# Replacements in a minibinder against a HicA family toxin

The target was a bacterial HicA family toxin from a type II toxin-antitoxin system.

Target sequence: MAKCRELLARARVQPASVSFDDVCALAECFGFVLARQRGSHRLYKRSGLRVMMNFQPDHGGMAKTYQVRQLLTAVEQLEGGGGR

Starting binder sequence: SPEIEAELREYRELLEMIRYQLRMARRRGRRDGDDPEIIEQLRDLRRMERILRRWIAEVERALAA

Predicted structure:
């Protein structure tokens, strides 16, 4: 809980500065599960969403900024979309 | 084997999700075609579609053997 809130706050403030490991942890905080890991591909899905997230690191082990933003948008939908 | 069949079902499910996301991203790209994040998203989704097709073909060959 506190770890997840900290990750969320950091991702909201600086989405370009979220590590690959942290974006995966943040997704897990909000109910995404690792459906497959093969090579560098980590494919996450969440029940209730038709969005699969293929997290792949950029150079230097950072998450891609657009993927962090996509995850934040999904989190907002889950929080605002009618409860959990 | 039930393990291989389950793996194939999951890959097909993931491919269906990617195809849905491609449709949504293409619609956004028609409305906002110079957004670099949409361009990057489309490139990555197309690449992942090709990769999943390859993984599916590998599993289908394993089932046929």
């Amino acid at each position: 809980m506190a770890k997840c809130r900290e990750l969320l706050a950091r991702a909201r403030v600086q989405p370009a500065s979220v590590s690959f490991d942290d974006v995966c942890a943040l997704a897990e905080c909000f109910g995404f599960v690792l459906a497959r890991q093969r090579g560098s591909h980590r494919l996450y899905k969440r029940s209730g969403l038709r969005v699969m997230m293929n997290f792949q690191p950029d150079h230097g082990g950072m998450a891609k900024t657009y993927q962090v933003r996509q995850l934040l948008t999904a989190v907002e939908q889950l929080e605002g979309g009618g409860g959990r | 084997s039930p393990e291989i069949e389950a793996e194939l079902r999951e890959y097909r499910e993931l491919l269906e999700m990617i195809r849905y996301q491609l449709r949504m991203a293409r619609r956004r790209g028609r409305r906002d075609g110079d957004d670099p994040e949409i361009i990057e998203q489309l490139r990555d989704l197309r690449r992942m579609e090709r990769i999943l097709r390859r993984w599916i073909a590998e599993v289908e060959r394993a089932l046929a053997a």

All structures and outcomes described here were computed, and none was confirmed by experiment.

## Trial 1: E10R + M17Q

Should the binder carry E10R + M17Q, its affinity was predicted to fall sharply. In helix 1 of the starting binder, E10 had touched target A35 and formed a salt bridge with target R36, while M17 lay against target K45 and M52. The variant could not be placed reliably, so its contacts were unknown. Repulsion between the new arginine and R36 was plausible, but the effects of the two replacements could not be separated.

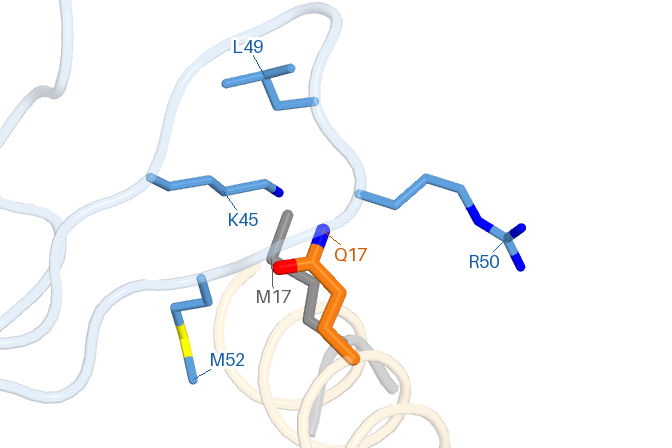
M17Q near target K45, L49, R50 and M52, with the old side chain gray, the new one orange and target residues blue. These views use one predicted model apiece and draw its polar contacts as dashes; the discussion ignores those that don't recur across predictions.

## Trial 2: L14F

When it came to L14F, predicted binding improved. The leucine in helix 1 had only grazed target A35, L43, K45 and M52. Phenylalanine packed against all four and also reached R36, suggesting that the larger ring filled nonpolar space the leucine had left open. This variant became the baseline.

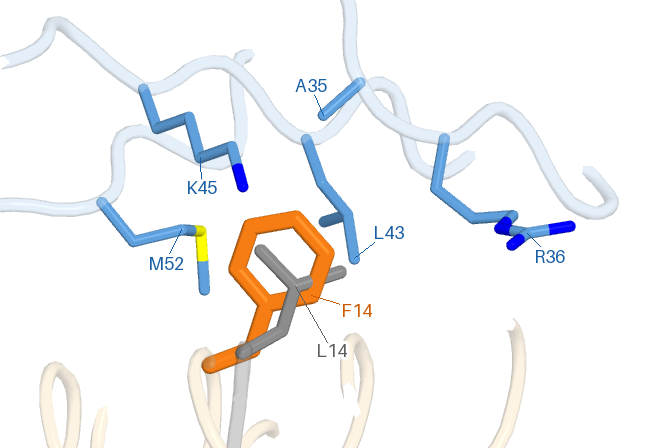
L14F with target A35, R36, L43, K45 and M52.

## Trial 3: Q41M

By the model's reckoning, the Q41M variant bound about as well as the baseline. Glutamine and methionine both rested against target Y66 from helix 2, so this contact apparently did not depend on the amide. Q41 was retained.

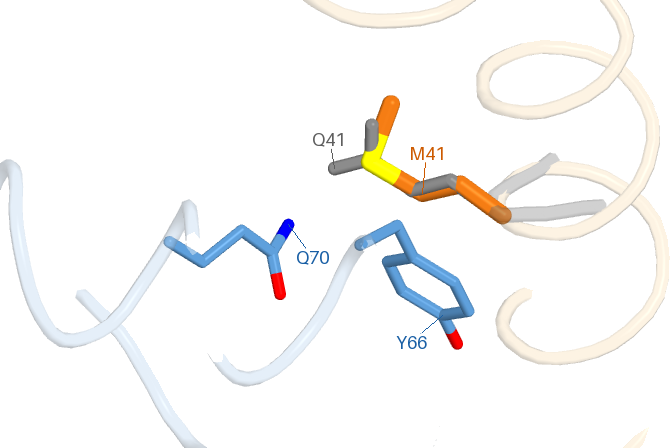
Q41M with target Y66 and Q70.

## Trial 4: M48A

With M48A in the binder, predicted affinity dropped steeply. M48, in helix 2, had packed against target L43, M52 and N54, whereas alanine made no lasting contact. Binder E37 and E40 also lost target Y66, and E10 lost A35, although M17 gained R50 and V51. Removing this bulk probably left a gap that unsettled the wider interface, and M48 was kept.

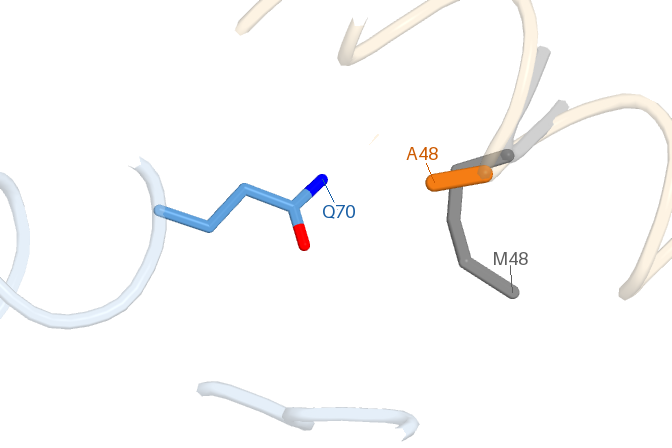
M48A with target Q70, the old binder superimposed on the new pose.

## Trial 5: F14Y + E58I

For F14Y + E58I, modelled binding got worse. Tyrosine kept the ring's contacts with target A35, L43, K45 and M52, but not R36. In helix 2, isoleucine gave up the salt bridge from E58 to target R38, and binder E10 also lost its bridge to R36. Either the lost charge pairing or a hydroxyl in nonpolar surroundings could have been responsible. Neither replacement was adopted.

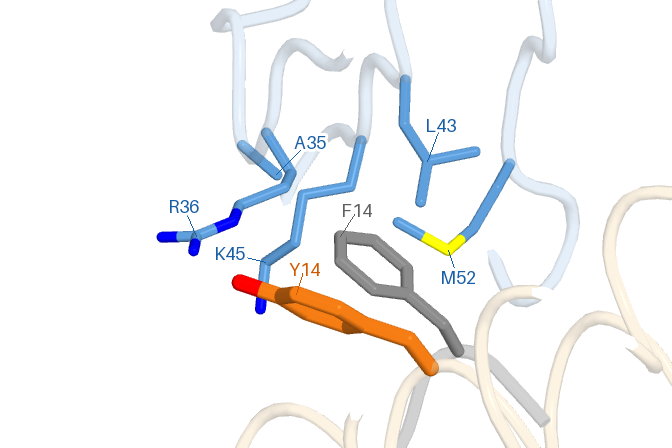
F14Y with target A35, R36, L43, K45 and M52.

## Trial 6: E10D

The model rated the E10D variant roughly equal to the baseline. Aspartate no longer reached target A35 but touched R36 and preserved the salt bridge to it, which suggested that charge mattered more here than length. A hydrogen bond from binder Y11 to target R38 disappeared without evident cost. The baseline kept E10.

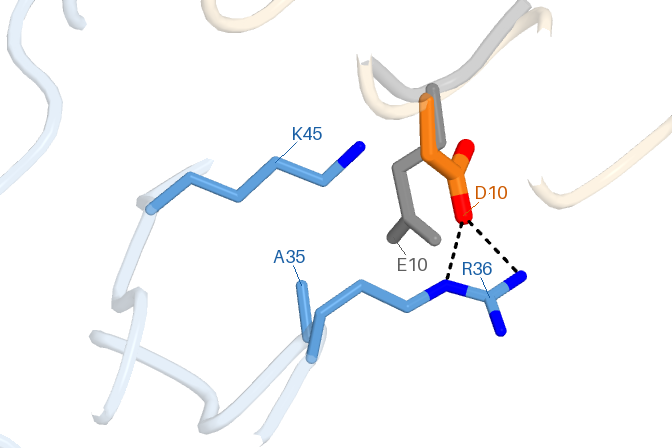
E10D with target A35, R36 and K45.

## Trial 7: E7I

Should the binder carry E7I, its affinity was expected to fall. E7, early in helix 1, had lain against target R36, which isoleucine scarcely reached. Among other shifts, binder M17 lost target K45 while E10 gained a salt bridge to it. An acidic side chain probably suited the neighboring arginine better than a branched hydrocarbon did, and E7 stayed.

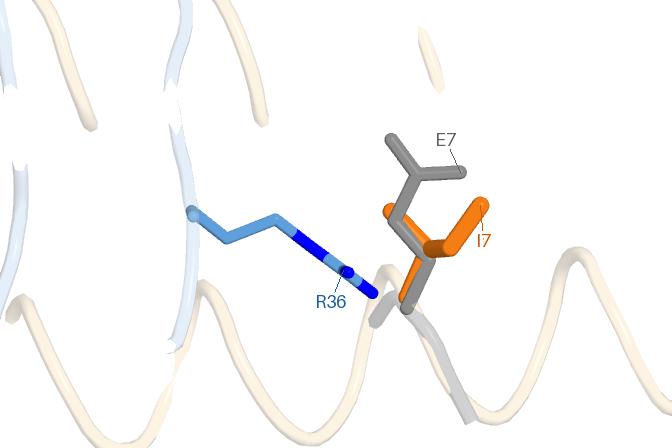
E7I with target R36.

## Trial 8: Q41H + W55T

As for Q41H + W55T, predicted binding became much worse. Histidine kept the contact with target Y66 and added packing and a hydrogen bond with Q70. In helix 2, however, W55 had covered target R38 and H41, and threonine only brushed R38. The bridge from binder E58 to R38 and the contact of F14 with L43 also vanished. Loss of the broad indole was the likelier cause, although it was not tested alone. The pair was discarded.

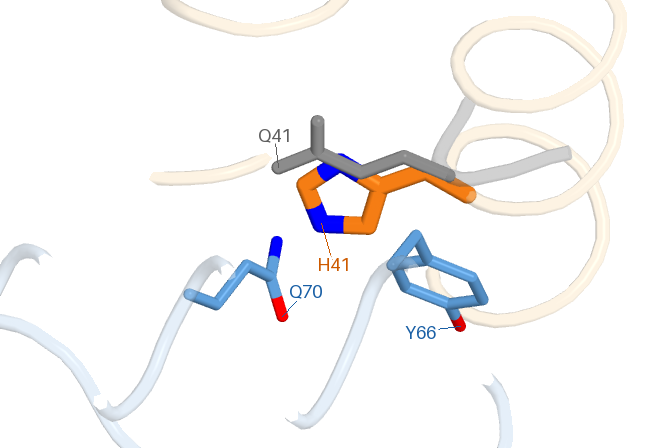
Q41H with target Y66 and Q70.

## Trial 9: E7R

By the model's estimate, the E7R variant was a weaker binder than the baseline. Where glutamate had packed against target R36, arginine placed a second positive charge close by, presumably causing repulsion. Together with E7I, this pointed to a preference for an acid at position 7, which remained unchanged.

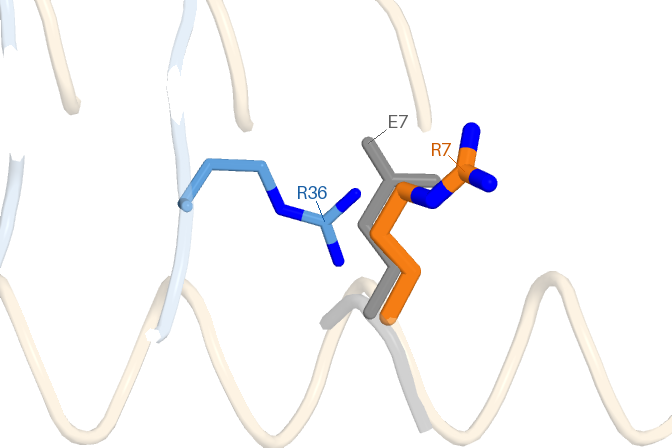
E7R with target R36.

## Trial 10: E10W + E37F

With the binder carrying E10W + E37F, computed affinity fell. Tryptophan lay against target A35, R36 and K45 but could form no salt bridge. In helix 2, phenylalanine traded the bridge from E37 to target R69 for simple packing and lost Y66. The bridge between binder D44 and target K64 also disappeared. Aromatic contact seemed a poor substitute for charge pairing, though the cost could not be assigned to either site. The baseline stood.

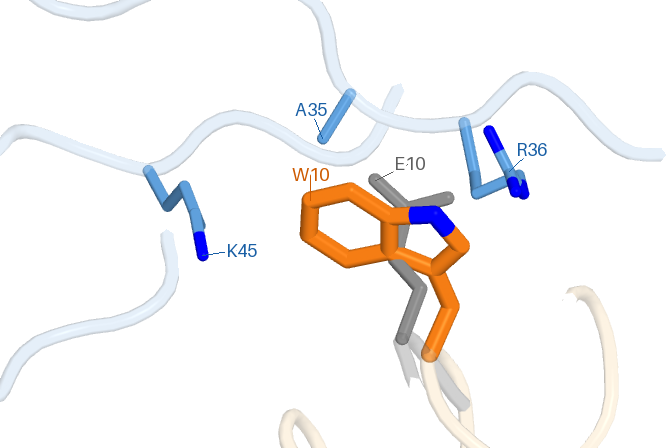
E10W with target A35, R36 and K45.

## Trial 11: E13R + E58D

In the case of E13R + E58D, predicted binding worsened. E13, in helix 1, had formed a salt bridge with target K45, whereas arginine found no stable partner. Aspartate at position 58 maintained the bridge to target R38. The charge reversal was therefore the more likely culprit, but the shorter acid could not be cleared. Neither was carried forward.

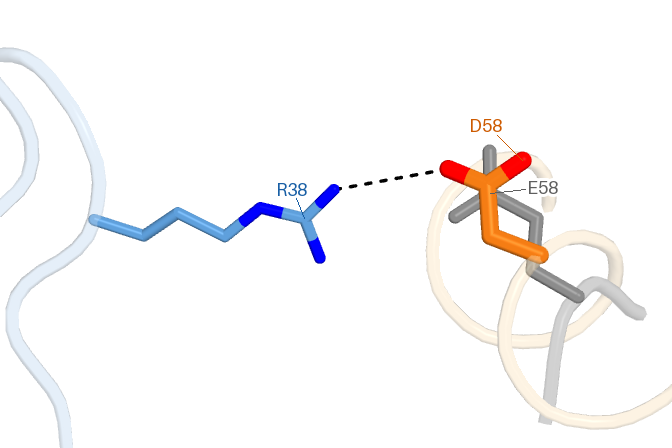
E58D with target R38.

## Trial 12: E10N + W55Y

The model judged the E10N + W55Y variant a far weaker binder than the baseline. Neutral asparagine lost the contacts of E10 with target A35 and R36. Tyrosine touched and hydrogen-bonded to target R38 but, unlike tryptophan, missed H41. As with Q41H + W55T, binder F14 lost L43 and E58 lost its bridge to R38, hinting that W55 supported nearby contacts. The missing charge at position 10 may also have contributed, and both original residues were kept.

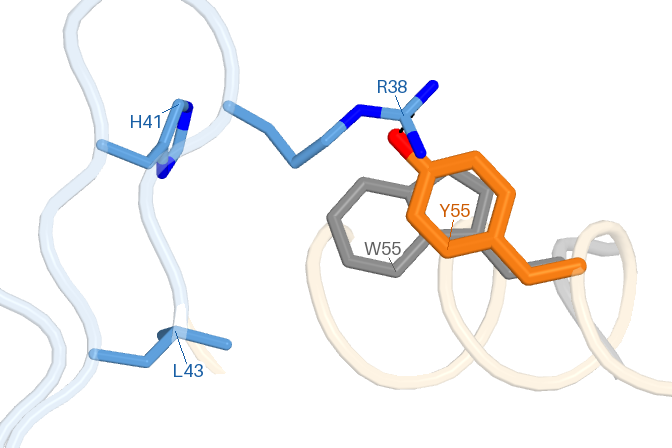
W55Y with target R38, H41 and L43.

## Trial 13: R23Q

Should the binder carry R23Q, its affinity was predicted to hold about steady. R23, in helix 1, had sat near the similarly charged target R50. Glutamine removed this pairing but made no regular contact of its own, so any repulsion had apparently been minor. R23 remained.

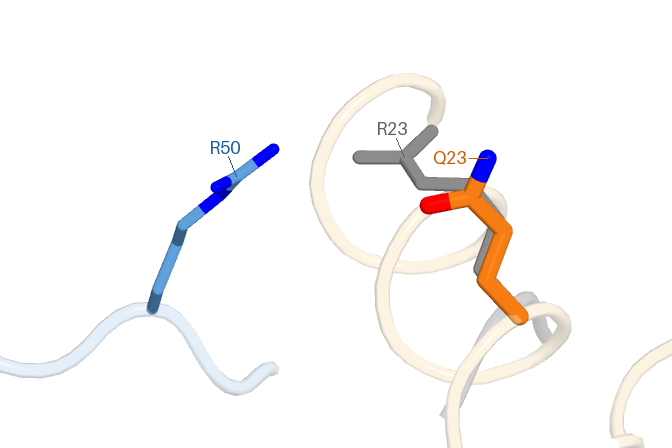
R23Q with target R50.

## Trial 14: M17S

When it came to M17S, modelled binding got better. Methionine had packed against target K45 and M52. Serine still touched M52 and formed hydrogen bonds to the backbone of R50 and M52. Binder F14 gained target Y44 while losing K45, I18 lost M52, Y20 reached V51, and Q21 gained a hydrogen bond to Q70. The small hydroxyl side chain probably let helix 1 settle against the exposed backbone of this target loop. This variant became the baseline.

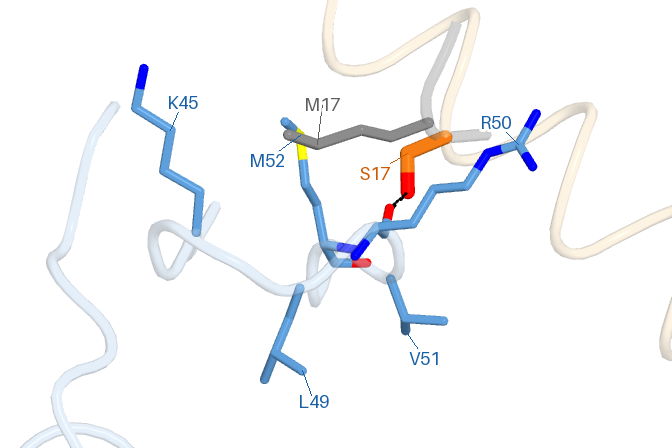
M17S with target K45, L49, R50, V51 and M52.

## Trial 15: F14N

By the model's reckoning, the F14N variant bound far more weakly than the baseline. F14 had packed against target A35, L43, Y44 and M52, and with asparagine no trustworthy complex emerged. A small polar side chain presumably could not cover this largely hydrophobic patch. F14 was retained.

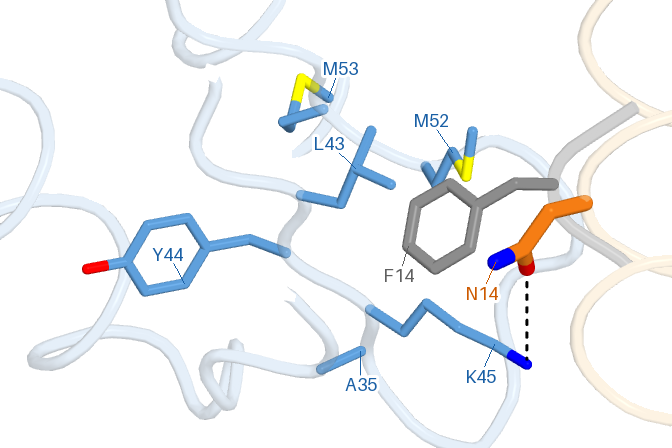
F14N with target A35, L43, Y44, K45, M52 and M53.

## Trial 16: Y20W + M48F

With Y20W + M48F in the binder, predicted affinity rose. In helix 1, tryptophan rested on target R50 and V51 as tyrosine had. M48 touched only target N54 in this baseline, whereas phenylalanine reached H41 and L43 as well. Binder E10 and F14 also engaged target K45, and D44 packed against K64. Better filling at position 48 would agree with the M48A result, but neither replacement was isolated. Both entered the baseline.

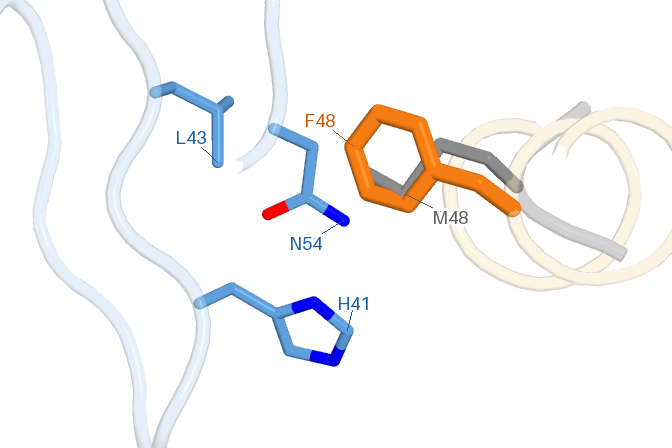
M48F with target H41, L43 and N54.

## Trial 17: I51P

For I51P, predicted binding got worse. The isoleucine had made only marginal contact with target H41, and proline made no persistent contact. Along helix 2, D44 stopped packing against target K64, R47 lost a hydrogen bond to Q56, and W55 lost L43. Proline lacks a backbone amide hydrogen and probably distorted the helix carrying these residues. I51 was kept.

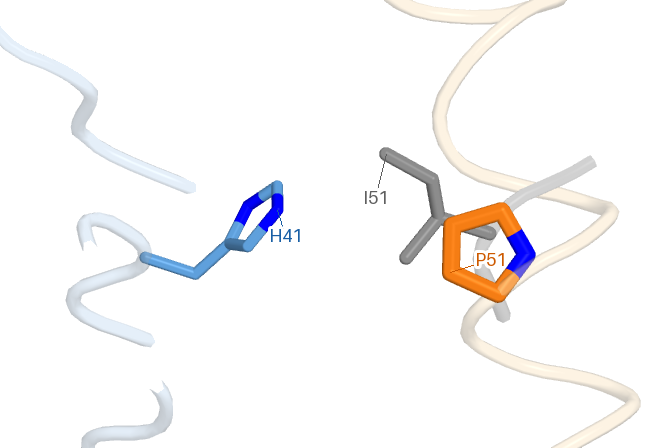
I51P with target H41.

## Final design

The best design, from trial 16, carried L14F + M17S + Y20W + M48F. It was predicted to bind far better than the starting binder, and its interface was modelled with confidence.

Final binder sequence: SPEIEAELREYREFLESIRWQLRMARRRGRRDGDDPEIIEQLRDLRRFERILRRWIAEVERALAA

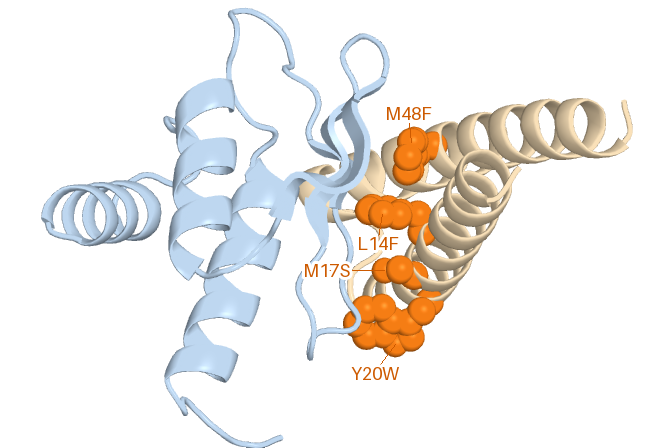
The final complex, with the target pale blue, the binder pale orange and side chains differing from the start shown as orange spheres.

## What the predictions favored

The predictions favored large hydrophobic side chains around target L43. Binder F14 covered A35, L43, Y44, K45 and M52, while F48 met H41, L43 and N54, and W55 lay across R38, H41 and L43. At the target loop from R50 to M52, they favored a small hydrogen-bonding serine at position 17, alongside Q21 bonding to the same backbone and an aromatic residue at position 20.

Acidic binder residues suited the surrounding positive charges: E7 and E10 near target R36, E10 and E13 at K45, E37 at R69, D44 at K64 and E58 at R38. Of these, only position 7 was shown by single replacements to prefer its acid. The evidence for the others came from paired replacements or contacts alone. E10D, Q41M and R23Q were tolerated without predicted gain.

The predictions argued against small side chains at positions 14 and 48, proline within helix 2 and, less certainly, anything smaller than tryptophan at position 55. They also disfavored exchanging the acids that faced the target's arginines and lysines for neutral or positive residues.